The target is the alkaline shock family protein YloU, from Micrococcales.

Target sequence: MATTGKDPPLEVTEADTVAAAVLGCAGVARMHAGGIPPVATYLPGRRVAGVRLTDSAIEVAVVARPGVRVPTLDTEVRAALAPLARGRAVDVHVADIDMEG

Starting nanobody, numbered sequentially along the chain: QVQLQESGGGLVQAGGSLRLSCAASGRIFDPLAMGWYRQAPGKERELVATIFVNGETIYADSVRGRFTIARDNAKNTVYLQMNSLNPEDTAVYYCNAILPDSDPDGYRAYWGQGTQVTVSS

A model of the two together, with the target as the first chain:
């Protein structure tokens, strides 16, 4: 099946918007791509690591900055995602801590 | 590796305008997004505006209609035009860029050091 007859611009998805909102949080170092199973949204030709969306939930997996307290980060991420939740549950997983710091 | 530098901040009277710039240097990718955040004394950092690689924009409700974000992809530079400023806009403004991590496992944000905007009444 042909994938494209035109070179469309990158479609920014809800998963991308969620990742950007999470990455706006001061305590988040990066989105986490690991885990079993990985938290990710799979798209044509790419994926959004650390974001999974269902009809009932937004799930995010993050790597915290050094020295950040997990309950503080959890609150920060939930506040950033509240405008995007639209009645869905928000599941925040602090999967790792960045050791560079 | 990626460095962001904000400029254009300063002191302005209420009702005035400022234009902030944020230039990215270093290894250049097409970032998923660039954005502006602000932090007033004693408050948490908050979103002001984000512009995505496809040109889509998101604004905080408090700035919608007054602020405009724009991006010059050729220069890896994002601008924030701030009109009708009021004292509540006083804050340090930070630029960020969202890029793939050098490990292809995910996105991460790079941040500038901030530029002060002070709006006097």
């Amino acid at each position: 099946m042909a994938t494209t007859g035109k070179d469309p611009p990158l479609e920014v998805t809800e998963a991308d918007t969620v990742a950007a909102a999470v990455l706006g949080c001061a305590g988040v170092a990066r989105m986490h791509a690991g885990g079993i199973p990985p938290v990710a949204t799979y798209l044509p030709g790419r994926r959004v690591a650390g974001v999974r969306l269902t009809d009932s939930a937004i799930e995010v997996a993050v790597v915290a900055r050094p020295g950040v307290r997990v309950p503080t980060l959890d609150t920060e991420v939930r506040a950033a995602l509240a405008p995007l939740a639209r009645g869905r549950a928000v599941d925040v997983h602090v999967a790792d801590i960045d050791m560079e710091g | 590796q990626v460095q962001l530098q904000e400029s254009g901040g300063g002191l302005v009277q209420a009702g005035g305008s400022l234009r902030l710039s944020c230039a990215a240097s270093g290894r250049i990718f097409d970032p998923l997004a660039m954005g502006w955040y602000r932090q007033a004394p004693g408050k948490e950092r908050e979103l002001v505006a984000t512009i995505f690689v496809n040109g889509e924009t998101i604004y905080a409700d408090s700035v919608r209609g007054r602020f405009t974000i724009a991006r010059d992809n050729a220069k890896n530079t994002v601008y924030l035009q701030m009109n009708s400023l009021n004292p509540e806009d006083t804050a340090v403004y930070y630029c960020n860029a969202i890029l793939p991590d050098s490990d292809p496992d995910g996105y991460r944000a790079y941040w500038g050091q901030g530029t002060q905007v002070t709006v006097s009444s």

All structures here are computed, and every change in binding is a prediction rather than a measurement.

## Trial 1: positions 98, 105 and 109

Is a variant with leucine in place of Ile98, glutamate in place of Asp105 and glutamine in place of Ala109, all in CDR3, affinity-enhancing, affinity-reducing or neutral?

Result: Affinity-reducing, as predicted against the starting nanobody, which remains the working design. Glu105 gains a salt bridge with target Arg30, but the pose shifts. Positions 98 and 109 loosen their hold on target Leu23, and binder Trp111 leaves target Gly24. These losses may outweigh the new charge pair.

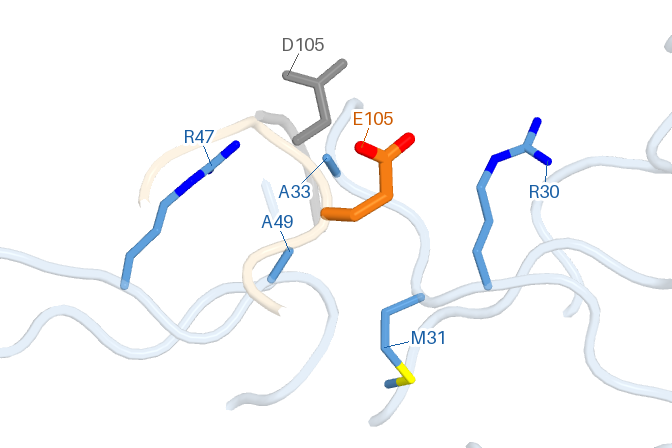
Glutamate in place of Asp105 near target Arg30 and Arg47, with the old side chain gray, the new one orange and target residues blue. Each close-up shows one of several predicted models, with close polar atoms joined by dashes; only those that persist from model to model count as bonds in the text.

## Trial 2: positions 32, 52 and 107

Imagine tyrosine in place of Leu32, isoleucine in place of Phe52 and tryptophan in place of Tyr107, one in each CDR. How would affinity compare?

Result: Predicted affinity is far lower, and the variant has no reliable pose. The original residues lie against target Asp16, the Val12–Thr17–Ala20 patch and Val48, respectively. Reshaping all three probably spoils the fit, though none can be singled out.

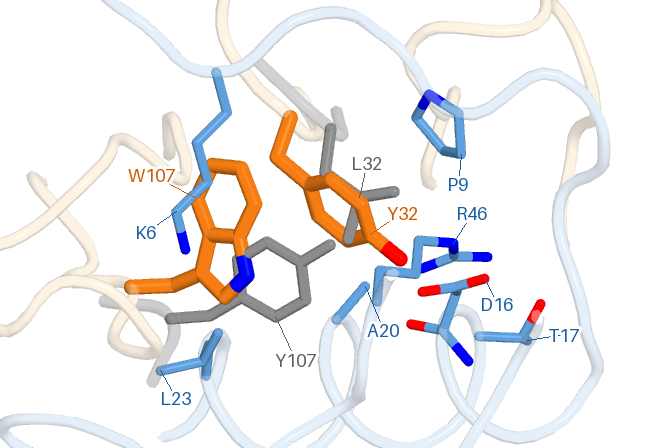
Tryptophan in place of Tyr107 and tyrosine in place of Leu32, with target Asp16, Ala20 and Leu23.

## Trial 3: position 107

Does leucine in place of Tyr107 make binding worse?

Result: No, it is predicted to be better, and this becomes the working design. Leucine gives up tyrosine's packing against target Val48 but keeps the backbone-to-backbone hydrogen bond with target Met31. The smaller, nonpolar side chain may sit more comfortably there, although the contacts alone do not explain the gain.

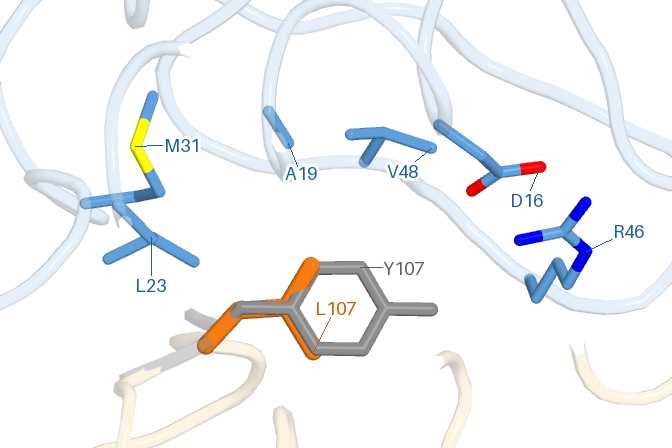
Leucine in place of Tyr107, with target Leu23, Met31 and Val48.

## Trial 4: position 109

If we introduce valine in place of Ala109, should we expect improvement?

Result: No, expect a steep decline. Alanine grazes target Leu23 and Ala29, whereas valine makes no lasting contact. Binder Pro104 gains a hydrogen bond to target Arg47, but Leu107 loses its bond to target Met31 and Arg108 leaves target Arg30. The extra bulk seems to unseat this stretch of CDR3.

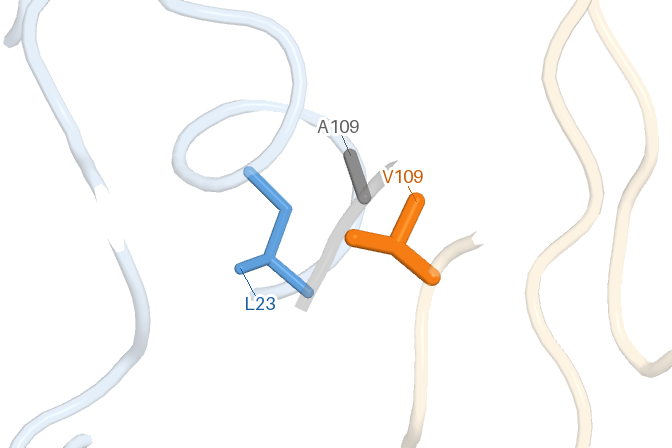
Valine in place of Ala109, with target Leu23.

## Trial 5: position 108

Would you class tryptophan in place of Arg108 as affinity-enhancing, affinity-reducing or neutral?

Result: Affinity-reducing, in the prediction. Both side chains rest against target Arg30. Replacing a positive charge beside another with an aromatic ring might look helpful, but arginine's long, flexible chain may simply fit better. The contacts leave the cause open.

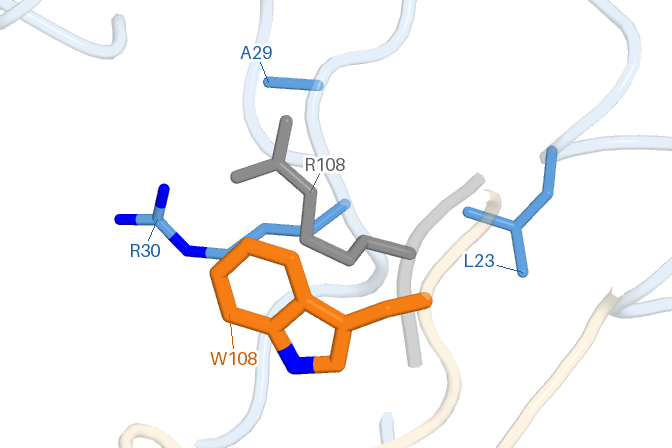
Tryptophan in place of Arg108, with target Ala29 and Arg30.

## Trial 6: position 101

Suppose the only difference is phenylalanine in place of Asp101, in CDR3. How would affinity compare?

Result: Predicted affinity is roughly unchanged, so the working design keeps aspartate. Its salt bridge with target Arg30 disappears, and phenylalanine finds no consistent partner. The bridge apparently adds little, as is common for charge pairs exposed to water.

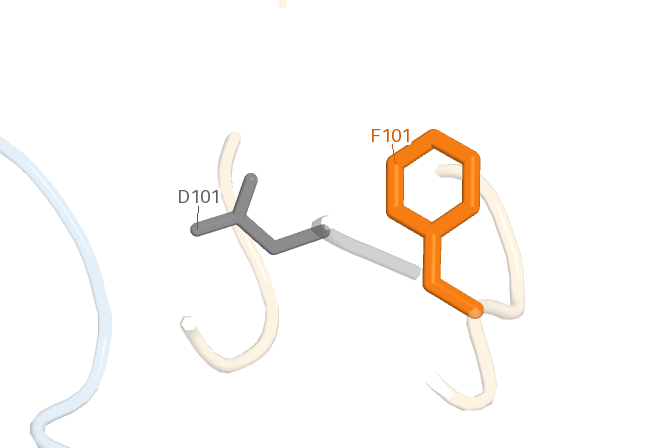
Phenylalanine in place of Asp101, with the old binder laid onto the new pose and no target residue near enough to draw.

## Trial 7: positions 32, 54 and 104

Is binding worse with glycine in place of Leu32, methionine in place of Asn54 and methionine in place of Pro104?

Result: Yes, it is predicted to be much worse. Glycine has no side chain to replace leucine's packing on target Asp16. Met54 loses target Val12, and Met104 only brushes target Arg47. Binder Val53 also leaves target Leu10, while Phe52 trades target Thr17 for Asp16. New contacts from binder Glu56 and Ile58 apparently cannot make up for this rearrangement.

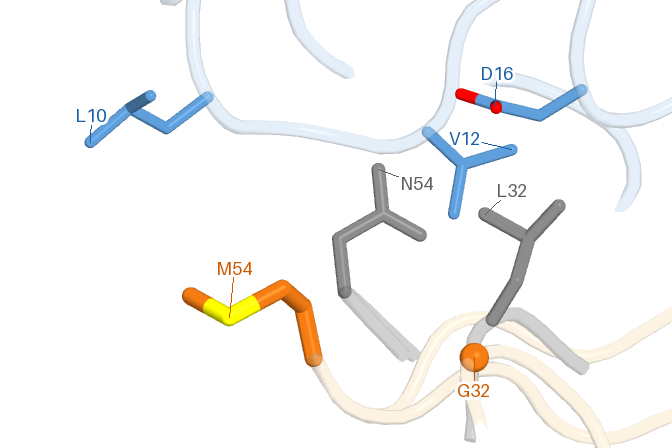
Methionine in place of Asn54 and glycine in place of Leu32, with target Leu10, Val12 and Asp16.

## Trial 8: position 107

Should we expect valine in place of Leu107 to improve the binder?

Result: No, a large decline is expected. The backbone hydrogen bond to target Met31 gives way to glancing contact, the pose shifts, and binder Arg108 comes off target Arg30. Unlike leucine and tyrosine, valine is short and branches right beside the backbone, which may hinder the close approach that bond needs.

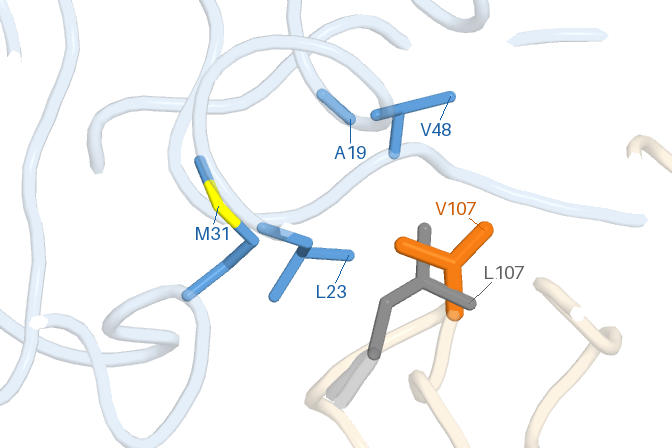
Valine in place of Leu107, with target Ala19, Leu23 and Met31.

## Trial 9: position 109

Is phenylalanine in place of Ala109 affinity-enhancing, affinity-reducing or neutral?

Result: It is predicted to be strongly affinity-reducing, and no dependable pose emerges. Together with the valine result, this suggests that the space beside target Leu23 and Ala29 takes a methyl group and little more.

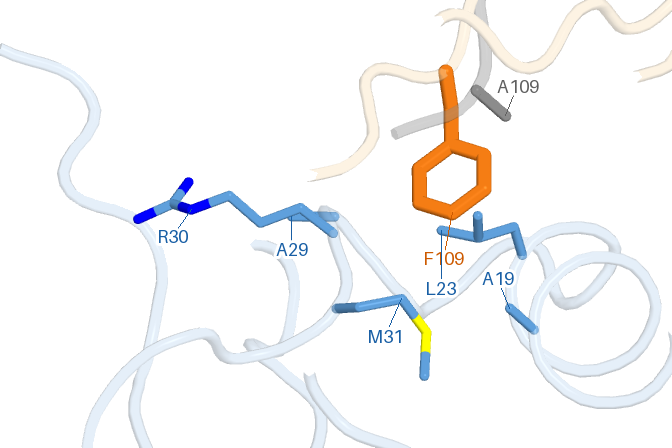
Phenylalanine in place of Ala109, laid onto the earlier design's pose, with target Leu23, Ala29 and Met31.

## Trial 10: positions 52, 54 and 96

Picture leucine in place of Phe52, proline in place of Asn54 and threonine in place of Asn96. Where would affinity stand?

Result: Far lower, by prediction, with the binder's placement uncertain. Phe52 and Asn54 both lie on target Val12 in the working design, while Asn96 skims target Leu23 and Gly24. Losing the ring or constraining CDR2 with proline could each be responsible.

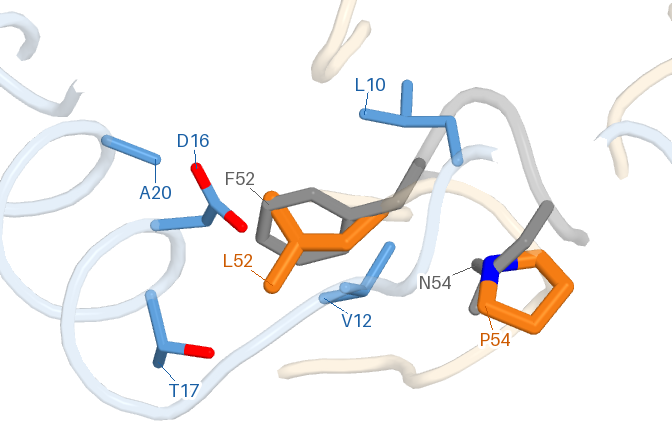
Leucine in place of Phe52 and proline in place of Asn54, with target Val12, Thr17 and Ala20.

## Trial 11: position 53

Does serine in place of Val53, in CDR2, weaken binding?

Result: Yes, weaker binding is predicted. Valine nestles against target Leu10, while serine only grazes it and target Val12. A small polar group probably covers these greasy side chains less well.

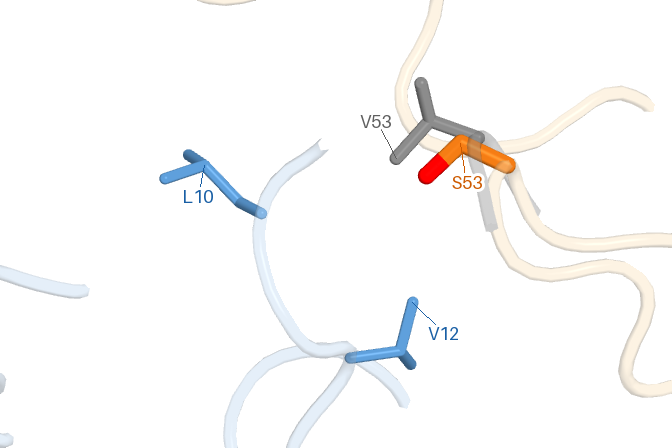
Serine in place of Val53, with target Leu10 and Val12.

## Trial 12: positions 58, 103 and 108

If we introduce valine in place of Ile58, histidine in place of Asp103 and leucine in place of Arg108, should the binder improve?

Result: No, expect a decline. Position 58 loses a faint contact with target Thr17, position 103 stays out of steady contact, and Leu108 still lies against target Arg30. The drop echoes the earlier replacement of Arg108, but these small contact changes do not identify a cause.

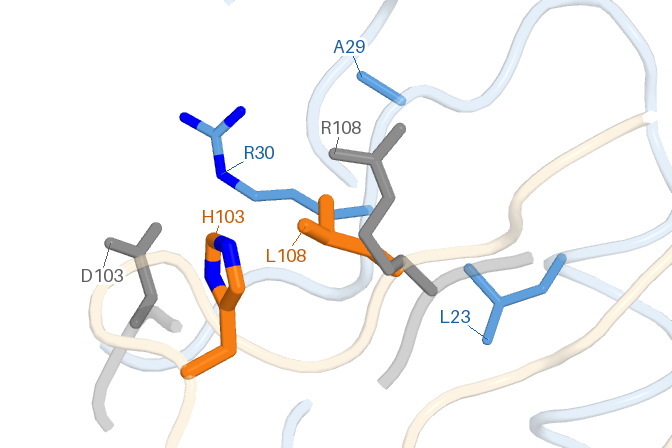
Leucine in place of Arg108 and histidine in place of Asp103, with target Ala29 and Arg30.

## Trial 13: positions 52, 56 and 58

How would you classify a CDR2 variant with asparagine in place of Phe52, asparagine in place of Glu56 and leucine in place of Ile58?

Result: Sharply affinity-reducing, as modelled. Asn52 keeps target Val12 but loses Thr17 and Ala20, and positions 56 and 58 lose their light contacts with the same patch. The pose moves, breaking binder contacts with target Leu10, Arg30 and Met31. A small polar residue is plausibly a poor stand-in for the ring, though the other substitutions may contribute.

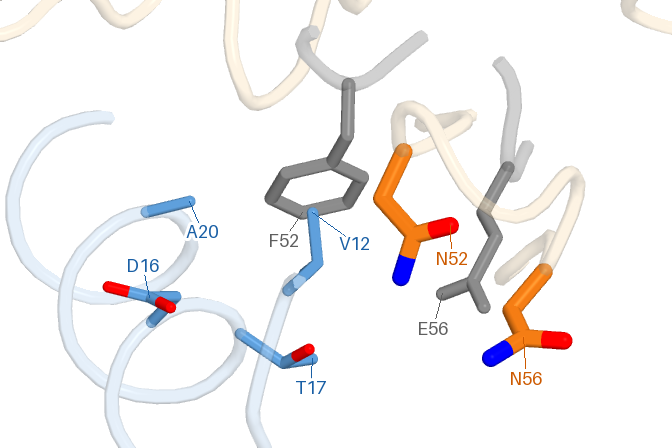
Asparagine in place of both Phe52 and Glu56, with target Val12, Thr17 and Ala20.

## Trial 14: positions 52, 104 and 108

Imagine tryptophan in place of Phe52, phenylalanine in place of Pro104 and serine in place of Arg108. How would affinity compare?

Result: Predicted affinity is lower. Trp52 keeps the ring's contacts and adds target Asp16. Phe104 takes over packing on target Arg30 from position 108, but binder Leu107 loses its hydrogen bond to target Met31. That bond may matter more than the added surface.

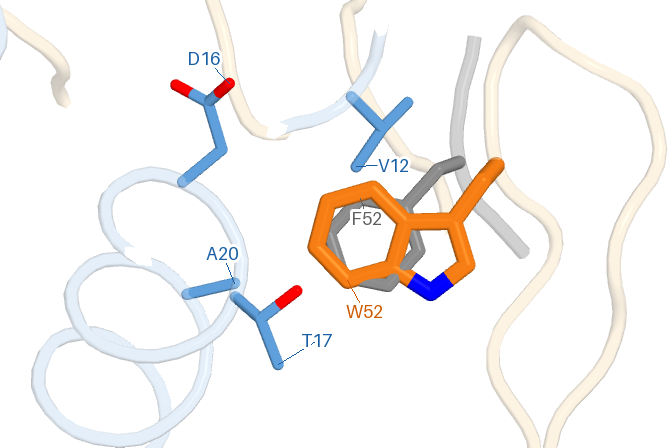
Tryptophan in place of Phe52, with target Val12, Asp16, Thr17 and Ala20.

## Trial 15: position 56

Is binding worse with histidine in place of Glu56?

Result: Yes, far worse in the prediction, which yields no trustworthy pose. Glutamate makes only slight contact with target Val12, so the contacts do not account for an effect this large.

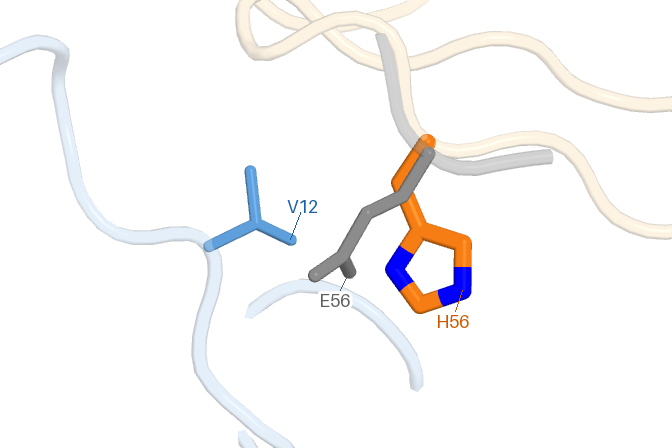
Histidine in place of Glu56, laid onto the earlier design's pose, with target Val12.

## Trial 16: positions 29, 54 and 104

Should we expect improvement from glycine in place of Phe29, aspartate in place of Asn54 and glycine in place of Pro104?

Result: Yes, improvement is expected, and all three enter the working design. Positions 29 and 104 make no sustained target contact before or after, and Asp54 rests on target Val12 as asparagine did. The glycines might let CDR1 and CDR3 relax, but no new contact explains the gain.

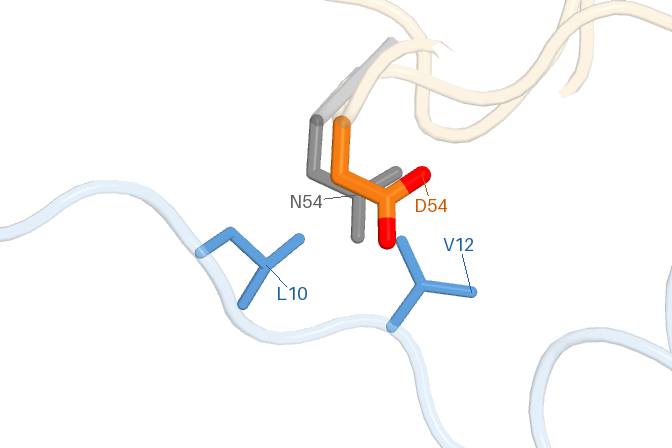
Aspartate in place of Asn54, with target Leu10 and Val12.

## Trial 17: position 54

Is asparagine in place of Asp54, with both glycines retained, affinity-enhancing, affinity-reducing or neutral?

Result: Predicted to be affinity-reducing, so aspartate stays. This reversal isolates position 54 and shows that aspartate contributes in this setting. Both residues have a similar shape and contact target Val12, which suggests that charge matters, though no salt bridge appears.

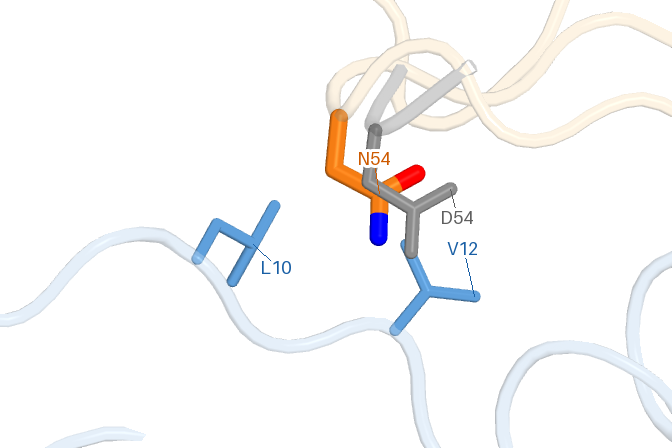
Asparagine in place of Asp54, with target Leu10 and Val12.

## Trial 18: positions 52, 54 and 96

Suppose we put glycine in place of Phe52, glutamate in place of Asp54 and phenylalanine in place of Asn96. How would affinity compare?

Result: Predicted affinity is much lower, with no convincing pose. Glycine removes the ring covering target Val12, Thr17 and Ala20, while the other substitutions add bulk beside target Val12 and Leu23. Their separate effects cannot be told apart.

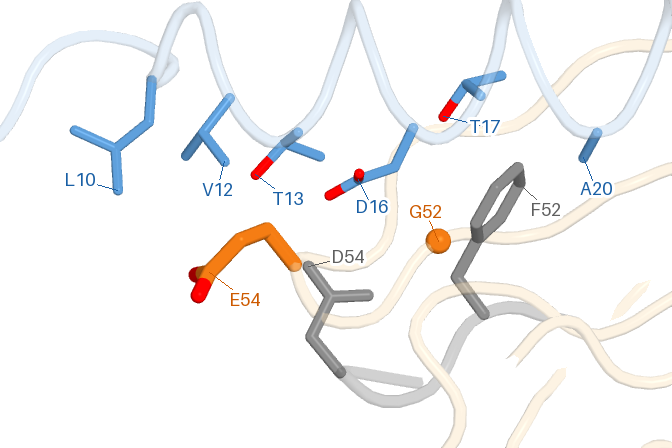
Glycine in place of Phe52 and glutamate in place of Asp54, with target Val12, Thr17 and Ala20.

## The final design and what the target wants

The best design comes from trial 16 and carries Gly29, Asp54, Gly104 and Leu107. It is predicted to bind far better than the starting nanobody, with a confidently modelled interface.

Final sequence: QVQLQESGGGLVQAGGSLRLSCAASGRIGDPLAMGWYRQAPGKERELVATIFVDGETIYADSVRGRFTIARDNAKNTVYLQMNSLNPEDTAVYYCNAILPDSDGDGLRAYWGQGTQVTVSS

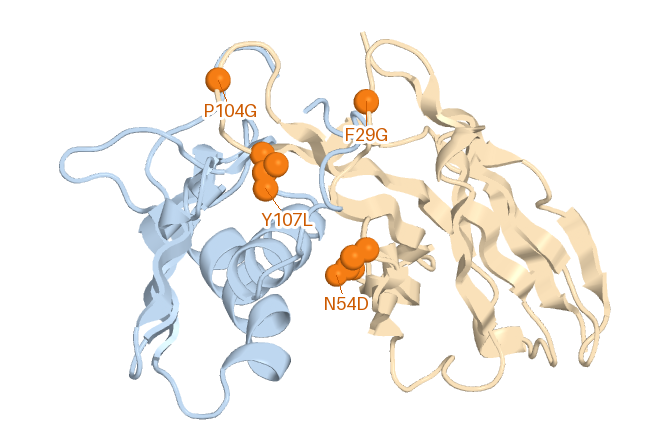
The final complex, with the target pale blue, the binder pale orange and side chains that differ from the start as orange spheres.

In CDR2, the predictions favor nonpolar Val53 against target Leu10, Asp54 beside target Val12, and keeping Glu56. They also point to Phe52 over target Val12, Thr17 and Ala20, although it is only ever replaced alongside other residues.

In CDR3, they favor leucine at 107 with its backbone bonded to target Met31, arginine at 108 against target Arg30, and a small alanine at 109. The Asp101 salt bridge appears dispensable. Binder Leu32 on target Asp16, Ile98 on target Ala20 and Leu23, and framework Tyr37 and Trp111 on target Gly24 add further packing, and binder Asp105 pairs with target Arg47. None of these last five is tested alone.

The predictions argue against bulk at 109, valine at 107, tryptophan at 108, serine at 53, histidine at 56, and gaining side-chain contacts at the cost of the backbone bond to target Met31.